Target, a metal-sensitive transcriptional regulator: MELDMSADELKSALNRLRRAQGQLAGVIRMIEEGRDCEDVVTQLAAVSRALDRAGFSIIATGLQQCMTSDDPEVRDSAQMRARLEKLFLSLA

Starting binder, a 68-residue minibinder with three helices: SSEKEEFEKELRAIQKDLAKAAERFIKSGSAKDGKRLAKEFVRYVRFGSDDEEHADRLEEKLLSIPNQ

This is the structural model for those sequences.
Amino acid sequence: MELDMSADELKSALNRLRRAQGQLAGVIRMIEEGRDCEDVVTQLAAVSRALDRAGFSIIATGLQQCMTSDDPEVRDSAQMRARLEKLFLSLA
Amino acid sequence: SSEKEEFEKELRAIQKDLAKAAERFIKSGSAKDGKRLAKEFVRYVRFGSDDEEHADRLEEKLLSIPNQ
């Protein structure tokens, strides 16, 4: 993404990623402890969903900045629209 | 105003609605707001494109995301 986004601008996504990181560590511990496979997969699915939300938050942040830009070449670009489409579809 | 000016005004309104939907999702993180953002993005794509089949395929895929 060509938009310049700092950690402050992506704070919501970072918080979601940090939560997902903790959840993943928990899944690893469950495997090490010999927990039931169904329980492990259930928690891994929760991690996957948390990562998807983080990704959507990153794309939404870039989209918001693009759509509020004063530069019509940024806001109205067909190339930018195609890039955003590809990013959203990568989470499908 | 000309037809081109009316088109550009509608485009600006769509872009503002899209930015609002993005902001709401950033704050809430809810599946409901994610689905709304996806719908607003498809609306934006439809307004900017003559290829309705592409927009229909995009809508189908984006609205199928389980955690939107």
């Amino acid at each position: 993404m060509e938009l310049d986004m700092s950690a402050d601008e992506l704070k919501s996504a970072l918080n979601r990623l940090r939560r997902a990181q903790g959840q993943l560590a928990g899944v690893i511990r469950m495997i090490e402890e010999g927990r039931d496979c169904e329980d492990v997969v259930t928690q891994l699915a929760a991690v996957s969903r948390a990562l998807d939300r983080a990704g959507f938050s990153i794309i939404a942040t870039g989209l918001q900045q693009c759509m509020t830009s004063d530069d019509p070449e940024v806001r109205d670009s067909a190339q930018m629209r195609a890039r955003l489409e590809k990013l959203f579809l990568s989470l499908a | 105003s000309s037809e081109k000016e009316e088109f550009e005004k509608e485009l600006r309104a769509i872009q503002k609605d899209l930015a609002k939907a993005a902001e709401r999702f950033i704050k809430s993180g809810s599946a409901k707001d994610g689905k709304r953002l996806a719908k607003e993005f498809v609306r934006y794509v439809r307004f900017g494109s003559d290829d309705e089949e592409h927009a229909d395929r995009l809508e189908e895929k984006l609205l199928s995301i389980p955690n939107q």

The site was largely helical. Target Phe56, Ala60, Leu63, Met67, Leu84, Phe88 and Leu89 formed a nonpolar surface, with charge supplied by target Arg53, Arg75, Asp76, Arg81 and Glu85. All structures and binding effects here were computed, not measured, and may be mistaken. Each variant was made from, and compared with, the best binder so far, called the parent.

Gln15→His, Leu18→Tyr and Phe41→Met came first. In helix 1, Gln15 had hydrogen-bonded to target Arg75 and Asp76, and Leu18 had touched target Leu63 and Met67. Phe41, in helix 2, had sat among target Leu63, Leu84, Glu85 and Phe88. The variant was predicted to bind the target far worse. No reliable complex emerged, so lost hydrogen bonds and disturbed nonpolar packing were only possible causes.

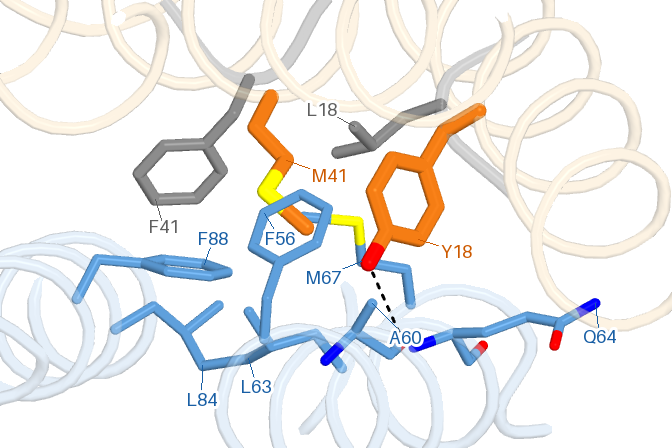
Phe41→Met and Leu18→Tyr, with old side chains in gray, new ones in orange, and target residues including Leu63, Met67 and Phe88 in blue. Throughout, dashed lines are the polar contacts of just the one model drawn; the text follows the consensus of the predictions, so the two can differ.

Ala13→Lys and Asp17→Glu in helix 1, with Arg57→Lys in helix 3, changed residues that had no lasting contact with the target. Predicted binding stayed about level. The new side chains also stayed clear, which probably explained the tolerance, although binder Leu37 lost touch with target Phe56. The parent was kept.

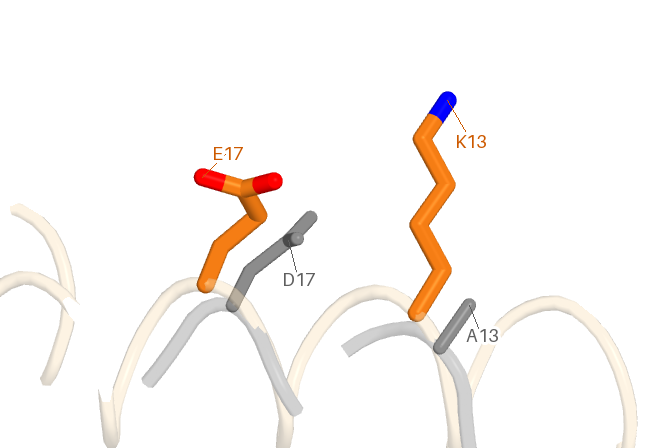
Ala13→Lys and Asp17→Glu, with no target residue near enough to draw.

Phe41→Val, Tyr44→Asp and Leu62→Trp altered helices 2 and 3. Phe41 had occupied the patch around target Leu84, and Leu62 had met target Phe88 and Leu89. Tyr44 had lain against target Met67 and Arg81 and hydrogen-bonded to the target's Arg75 backbone. The computed verdict was greatly reduced binding. The variant could not be placed with confidence; valine may have left a cavity, aspartate put charge beside methionine, or tryptophan crowded its neighbours.

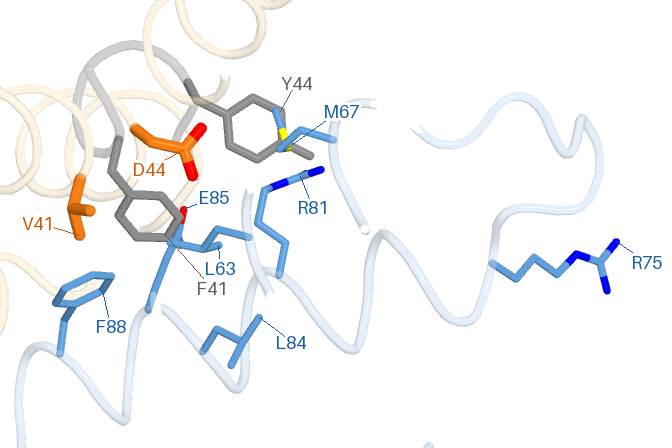
Phe41→Val and Tyr44→Asp beside target Leu63, Met67, Arg81 and Phe88.

Leu37→Thr, Glu40→Asp and Gly48→Gln all fell in helix 2. Leu37 had covered target Phe56 and Ala60, Glu40 had no regular partner, and Gly48 had grazed target Arg81. The variant showed reduced binding in the prediction. Thr37 kept only target Phe56, Asp40 stayed free, and Gln48 brushed target Asp76 and Arg81. Lost packing may have contributed, as may the poorer helix formation of threonine and aspartate.

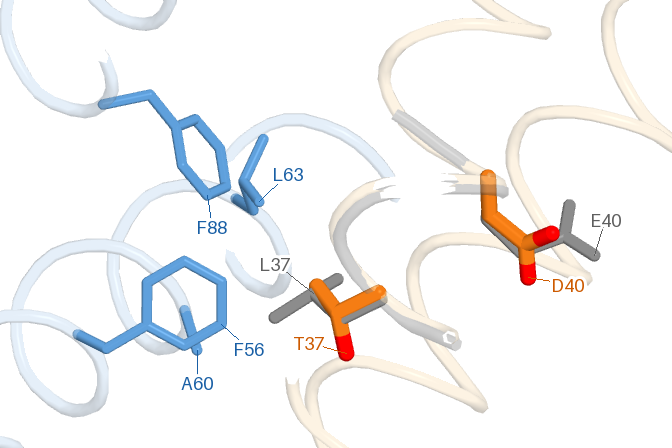
Leu37→Thr and Glu40→Asp with target Phe56, Ala60, Leu63 and Phe88.

Ala19→Tyr, Phe25→Leu and Ile65→Val followed. In helix 1, Ala19 had skimmed target Gln64, Met67 and Thr68, and Phe25 had rested on target Phe56 and Ser57. Ile65, in helix 3, had touched target Ala92. The mutations were predicted to make a far looser binder. No dependable binding mode was found, and loss of the aromatic contact with target Phe56 was one plausible cause.

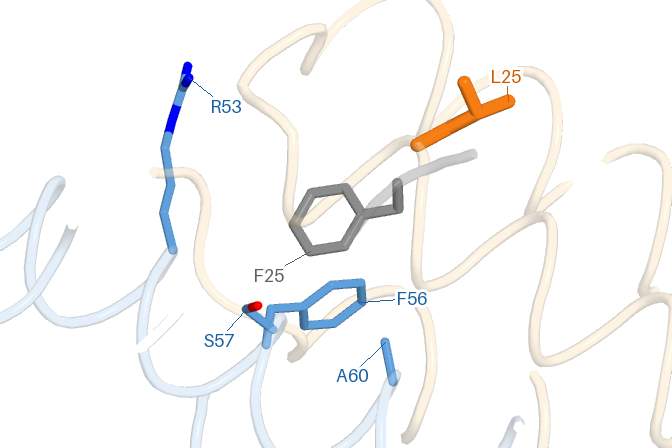
Phe25→Leu, laid onto the parent's pose, with target Arg53, Phe56, Ser57 and Ala60.

Ala22→Met, Phe25→Gln and Tyr44→Trp were combined. Ala22, in helix 1, had fitted against target Ala60 and Gln64, while the Phe25 and Tyr44 rings had met target Phe56 and Met67, respectively. Binding was computed for the set, which hurt it badly. The contacts could not be resolved. Methionine and tryptophan may have needed too much room, and glutamine was a polar substitute for a nonpolar ring.

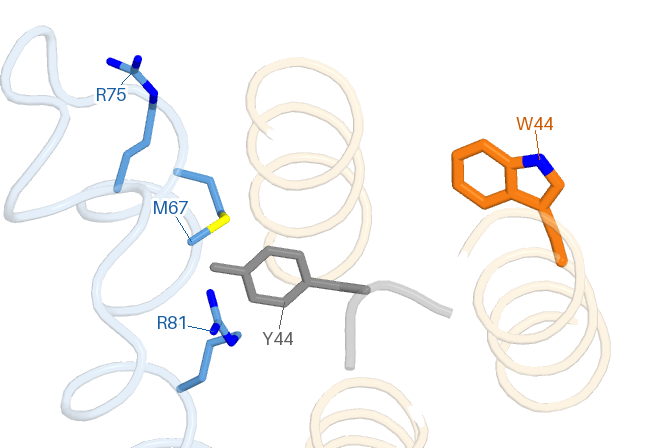
Tyr44→Trp, laid onto the parent's pose, with target Met67, Arg75 and Arg81.

Phe25→His, Tyr44→Asp and Gly48→Glu replaced the ring on target Phe56 and Ser57, the ring on target Met67 and Arg81, and the glycine near that arginine. This variant was modelled to bind far worse. It had no trustworthy placement. Any attraction between the new acids and the target's arginines apparently failed to make up for the lost packing.

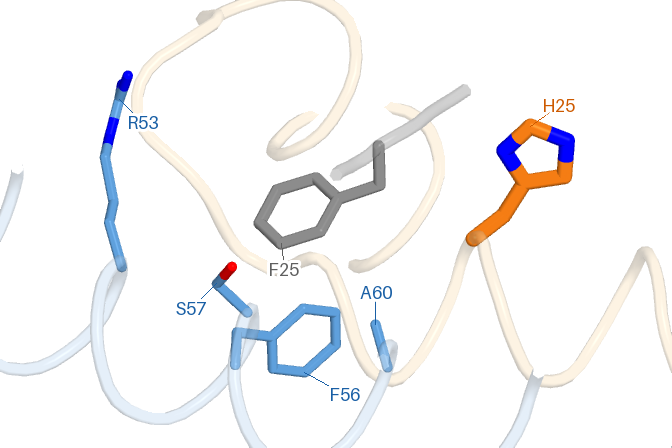
Phe25→His, superimposed on the parent's pose, near target Phe56 and Ser57.

Lys4→Glu, Ile26→Val and Phe47→Ala came next. Only Ile26, in helix 1, had engaged the target, lying on its Ala60 and Thr61 and making a backbone hydrogen bond to its Ser12. Expected binding dropped sharply. No convincing complex was left to inspect. Valine may have been too short, or removing Phe47 may have weakened the binder's own fold.

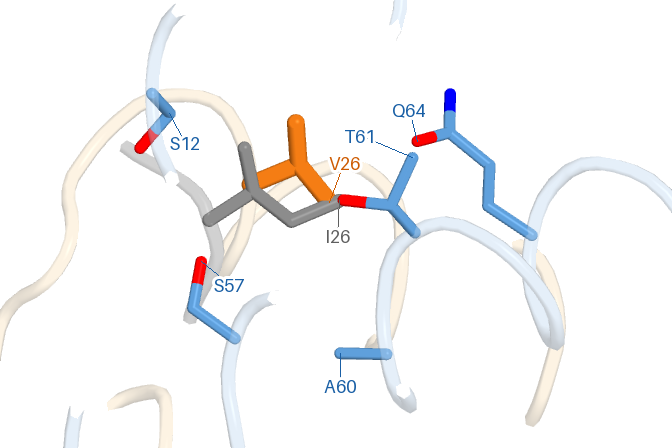
Ile26→Val with target Ser12, Ala60, Thr61 and Gln64.

Phe25→Leu and Tyr44→Trp were tried with Asn67→Asp. The rings had covered target Phe56 and Met67, respectively, while Asn67, in the binder's tail, had only skirted target Arg49, Asp52 and Arg53. The predicted verdict was much weaker binding. The binder's position was uncertain, as with each earlier replacement of Phe25, which suggested a need for that ring without isolating it.

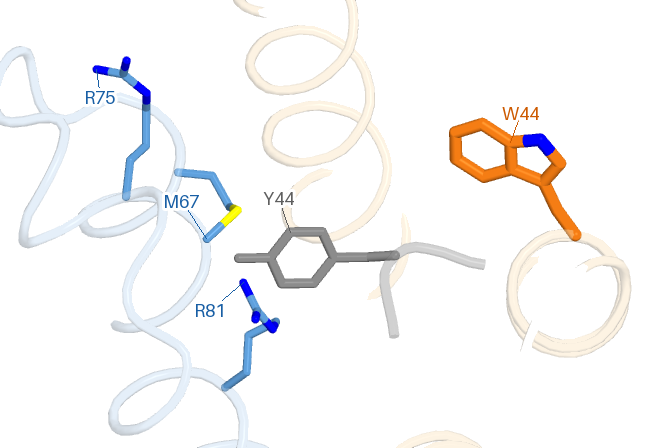
Tyr44→Trp, superimposed on the parent's pose, beside target Met67, Arg75 and Arg81.

Leu37→Val, Tyr44→Leu and Pro66→Phe were made together. Leu37 had touched target Phe56 and Ala60, and Tyr44 target Met67, Arg75 and Arg81. Pro66, at the end of helix 3, had no stable partner. The variant showed improved predicted binding and became the parent, carrying all three mutations forward. Phe66 lay against target Arg53 and Phe56, and the backbones of binder Ile65 and Phe66 hydrogen-bonded to that arginine. Val37 kept target Phe56 and Leu44 kept target Arg81, while some packing elsewhere was lost. The new aromatic contact plausibly outweighed the losses, though it was never tested alone.

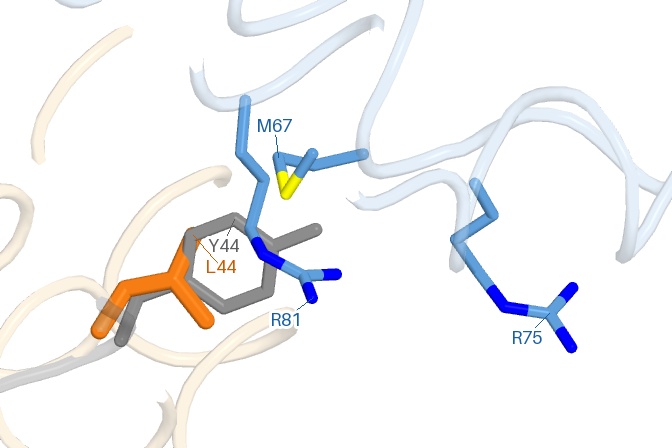
Tyr44→Leu with target Met67, Arg75 and Arg81.

Lys4→Glu, Ile26→Val and Val42→Ile were introduced into this parent. Ile26 had rested on target Ala60 and Thr61, and the other two had been off the interface. The result was likely a looser binder, by prediction. Val26 touched target Glu9 instead, Glu4 and Ile42 remained unengaged, and binder Phe66 lost its hydrogen bond to target Arg53. The shorter side chain seemed unable to fill isoleucine's place.

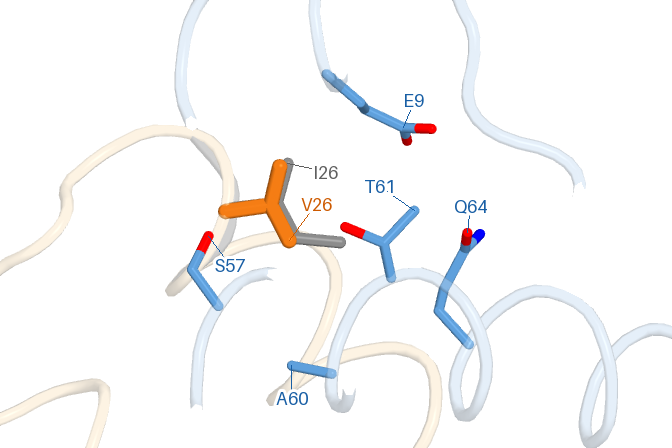
Ile26→Val with target Glu9, Ala60 and Thr61.

Ile26→Trp, Gly29→Glu and Leu62→Arg each changed a contact residue. Ile26 had met target Ala60 and Thr61, the loop backbone at Gly29 had hydrogen-bonded to target Arg16, and Leu62 had touched target Phe88. In the calculation, the set severely hurt binding. No credible arrangement was found. Bulk at binder position 26, a less flexible loop, or charge against target Phe88 could each have been responsible.

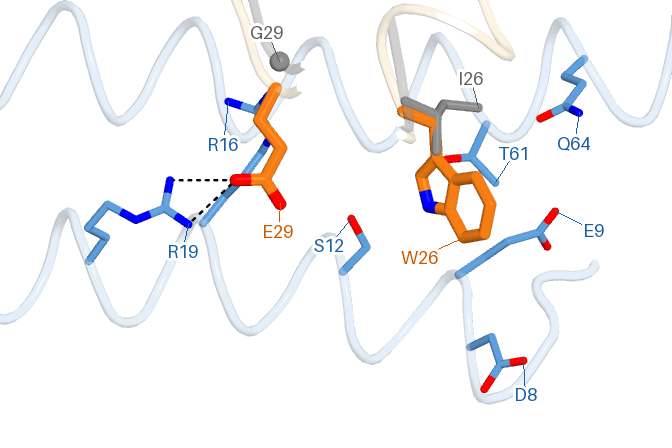
Ile26→Trp and Gly29→Glu near target Glu9, Ser12, Arg16 and Thr61.

Arg12→Tyr, Ile26→Asn and Asn67→Glu followed. Arg12, in helix 1, had hydrogen-bonded to the target's Met67 backbone and lain against target Arg75 despite their like charges. Ile26 had covered target Ala60 and Thr61, and Asn67 had grazed target Arg49 and Arg53. The variant was predicted to bind worse. Tyr12 left the interface, Glu67 remained peripheral, and Asn26 hydrogen-bonded to target Thr61 and Gln64. Those bonds apparently did not offset the losses, which included the contacts of binder His54 and Leu58 with target Glu85.

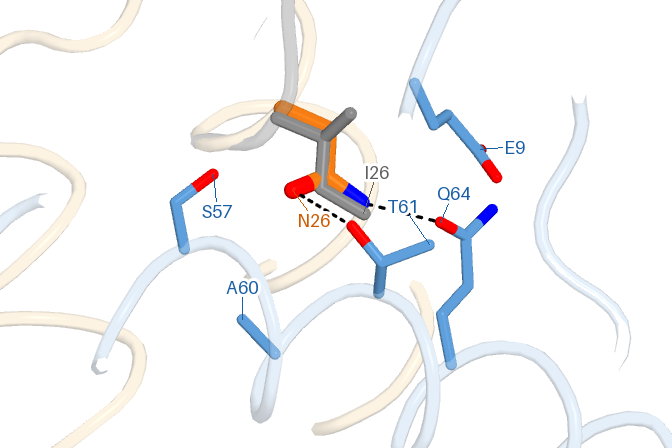
Ile26→Asn with target Ala60, Thr61 and Gln64.

Phe47→His, Gly48→Gln and Ser49→Thr changed the end of helix 2 and the following loop, where none of the old residues had held a contact in this parent. Predicted binding rose, and all three mutations were carried into the new parent. Gln48 lay against target Arg81, Thr49 brushed it, and binder Phe41 now reached it too, while His47 stayed free. Binder Ala22 regained target Ala60, but binder Ile65 let go of target Arg53. Better enclosure of target Arg81, or a steadier helix without glycine, may have helped. Gly48→Gln had also appeared in an earlier, less favored variant, so any benefit probably depended on the accompanying residues.

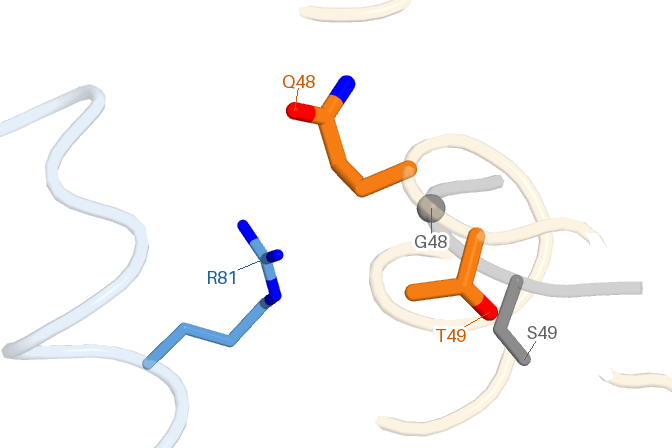
Gly48→Gln and Ser49→Thr beside target Arg81.

Leu11→Lys, Gln15→Asp and Gln48→Asn came together. Leu11, in helix 1, had just reached target Asp76, Gln15 had hydrogen-bonded to target Arg75 and Asp76, and Gln48 had leaned on target Arg81. The modelled verdict was sharply reduced binding. Asp15 lost the hydrogen bonds and sat near target Asp76, Lys11 approached target Arg81, and Asn48 hardly reached that arginine. Trading hydrogen bonds for like-charge repulsion was a likely reason.

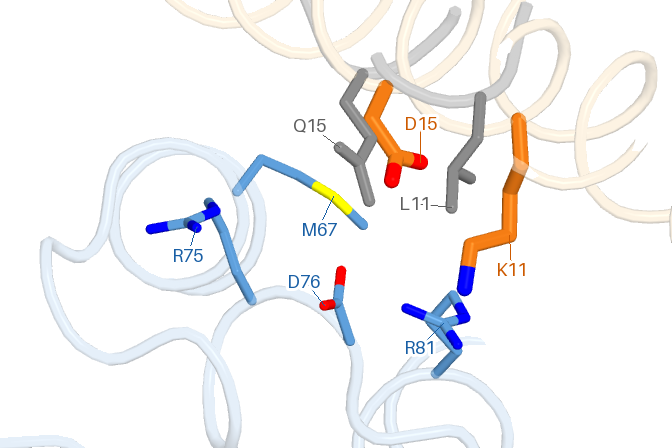
Gln15→Asp and Leu11→Lys with target Met67, Arg75, Asp76 and Arg81.

Gln15→Val, Ala22→Tyr and Ile65→Phe were next. Gln15 had bonded to target Arg75 and Asp76, Ala22 had abutted target Ala60 and Gln64, and Ile65 had nestled among target Phe56, Leu91 and Ala92. The variant showed far weaker computed binding. Its placement was too uncertain to read, but valine could not supply side-chain hydrogen bonds, and either ring may have been too bulky.

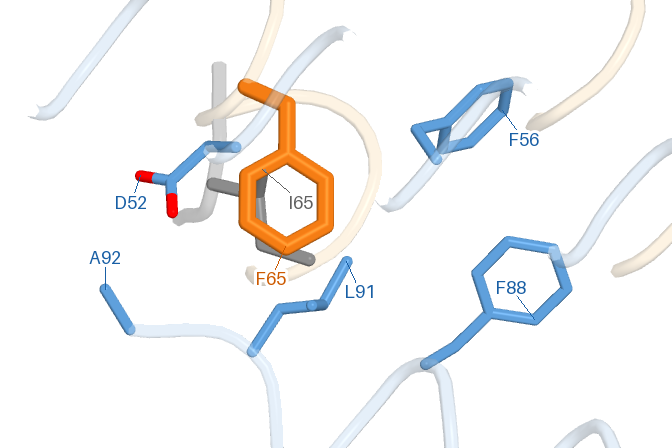
Ile65→Phe with target Phe56, Phe88, Leu91 and Ala92.

Phe25→Val, Val37→Leu and Leu58→Met exchanged nonpolar side chains. Phe25 and Val37 had both touched target Phe56, and Leu58, in helix 3, had met target Glu85 and Leu89. The mutations were expected to make a much looser binder. Val25 touched target Phe56 and Ala60 but lost Ser57, Leu37 moved to target Ala60, Leu63 and Phe88, and Met58 lost target Leu89. Binder Phe66 also parted from target Arg53. Since the starting binder had accommodated Leu37, the missing Phe25 ring was a likelier cause, though Met58 could have contributed.

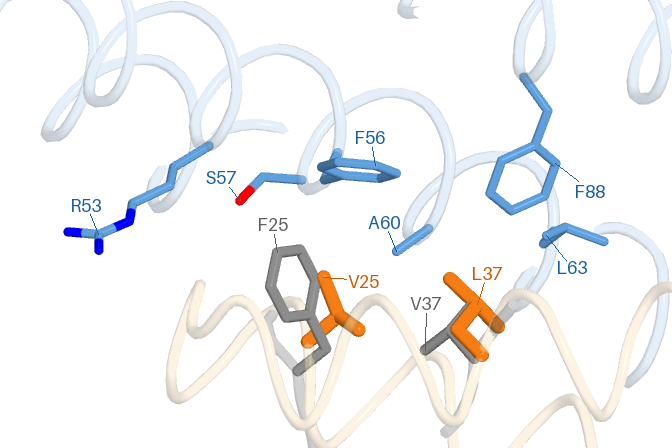
Phe25→Val and Val37→Leu with target Phe56, Ser57, Ala60, Leu63 and Phe88.

Ile26→Val, Gln48→Val and Phe66→Leu each shortened a side chain. Ile26 had lain on target Ala60 and Thr61, Gln48 on target Arg81, and Phe66 on target Arg53 and Phe56. Binding was modelled for the combination, which hurt it greatly. Val26 only grazed target Glu9 and Thr61, Val48 retained target Arg81, and Leu66 kept only target Phe56. Binder Gln15 also lost part of its hold on target Arg75. Thinner packing in several places probably added up.

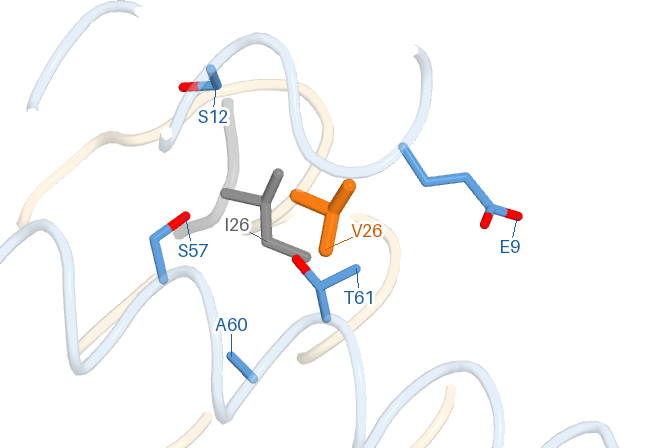
Ile26→Val near target Glu9, Ser12, Ala60 and Thr61.

The best design overall carried Leu37→Val, Tyr44→Leu, Phe47→His, Gly48→Gln, Ser49→Thr and Pro66→Phe. It was predicted to bind far better than the starting binder, with a confidently modelled interface.

Final binder: SSEKEEFEKELRAIQKDLAKAAERFIKSGSAKDGKRVAKEFVRLVRHQTDDEEHADRLEEKLLSIFNQ

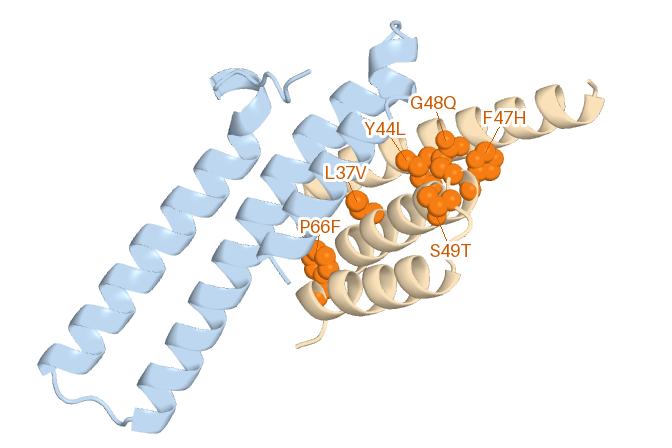
The final complex, with the target in pale blue, the binder in pale orange, and side chains that differ from the start as orange spheres.

The predictions favored a closely fitted nonpolar face with polar residues at its edges, although mutations always came in groups and individual roles remained inferences. Around target Phe56, they favored binder Phe25 and Phe66, supported by aliphatic Val37 and Ile65. Target Ala60 was best met by the binder's small Ala22 and full-length Ile26. Binder Leu18, Phe41, Leu44, Leu58 and Leu62 covered the surface formed by target Leu63, Met67, Phe88 and Leu89. At the edges, the preferred binder residues were Gln15 for hydrogen bonds to target Arg75 and Asp76, Gln48 against target Arg81, and His54 against target Glu85.

The predictions disfavored every variant that replaced binder Gln15, Phe25, Ile26, Phe41 or Leu62, or that enlarged Ala22. They also argued against placing acid near target Asp76, base near target Arg81, or charge on the nonpolar face, while tolerating substitutions away from the interface at binder positions 13, 17 and 57.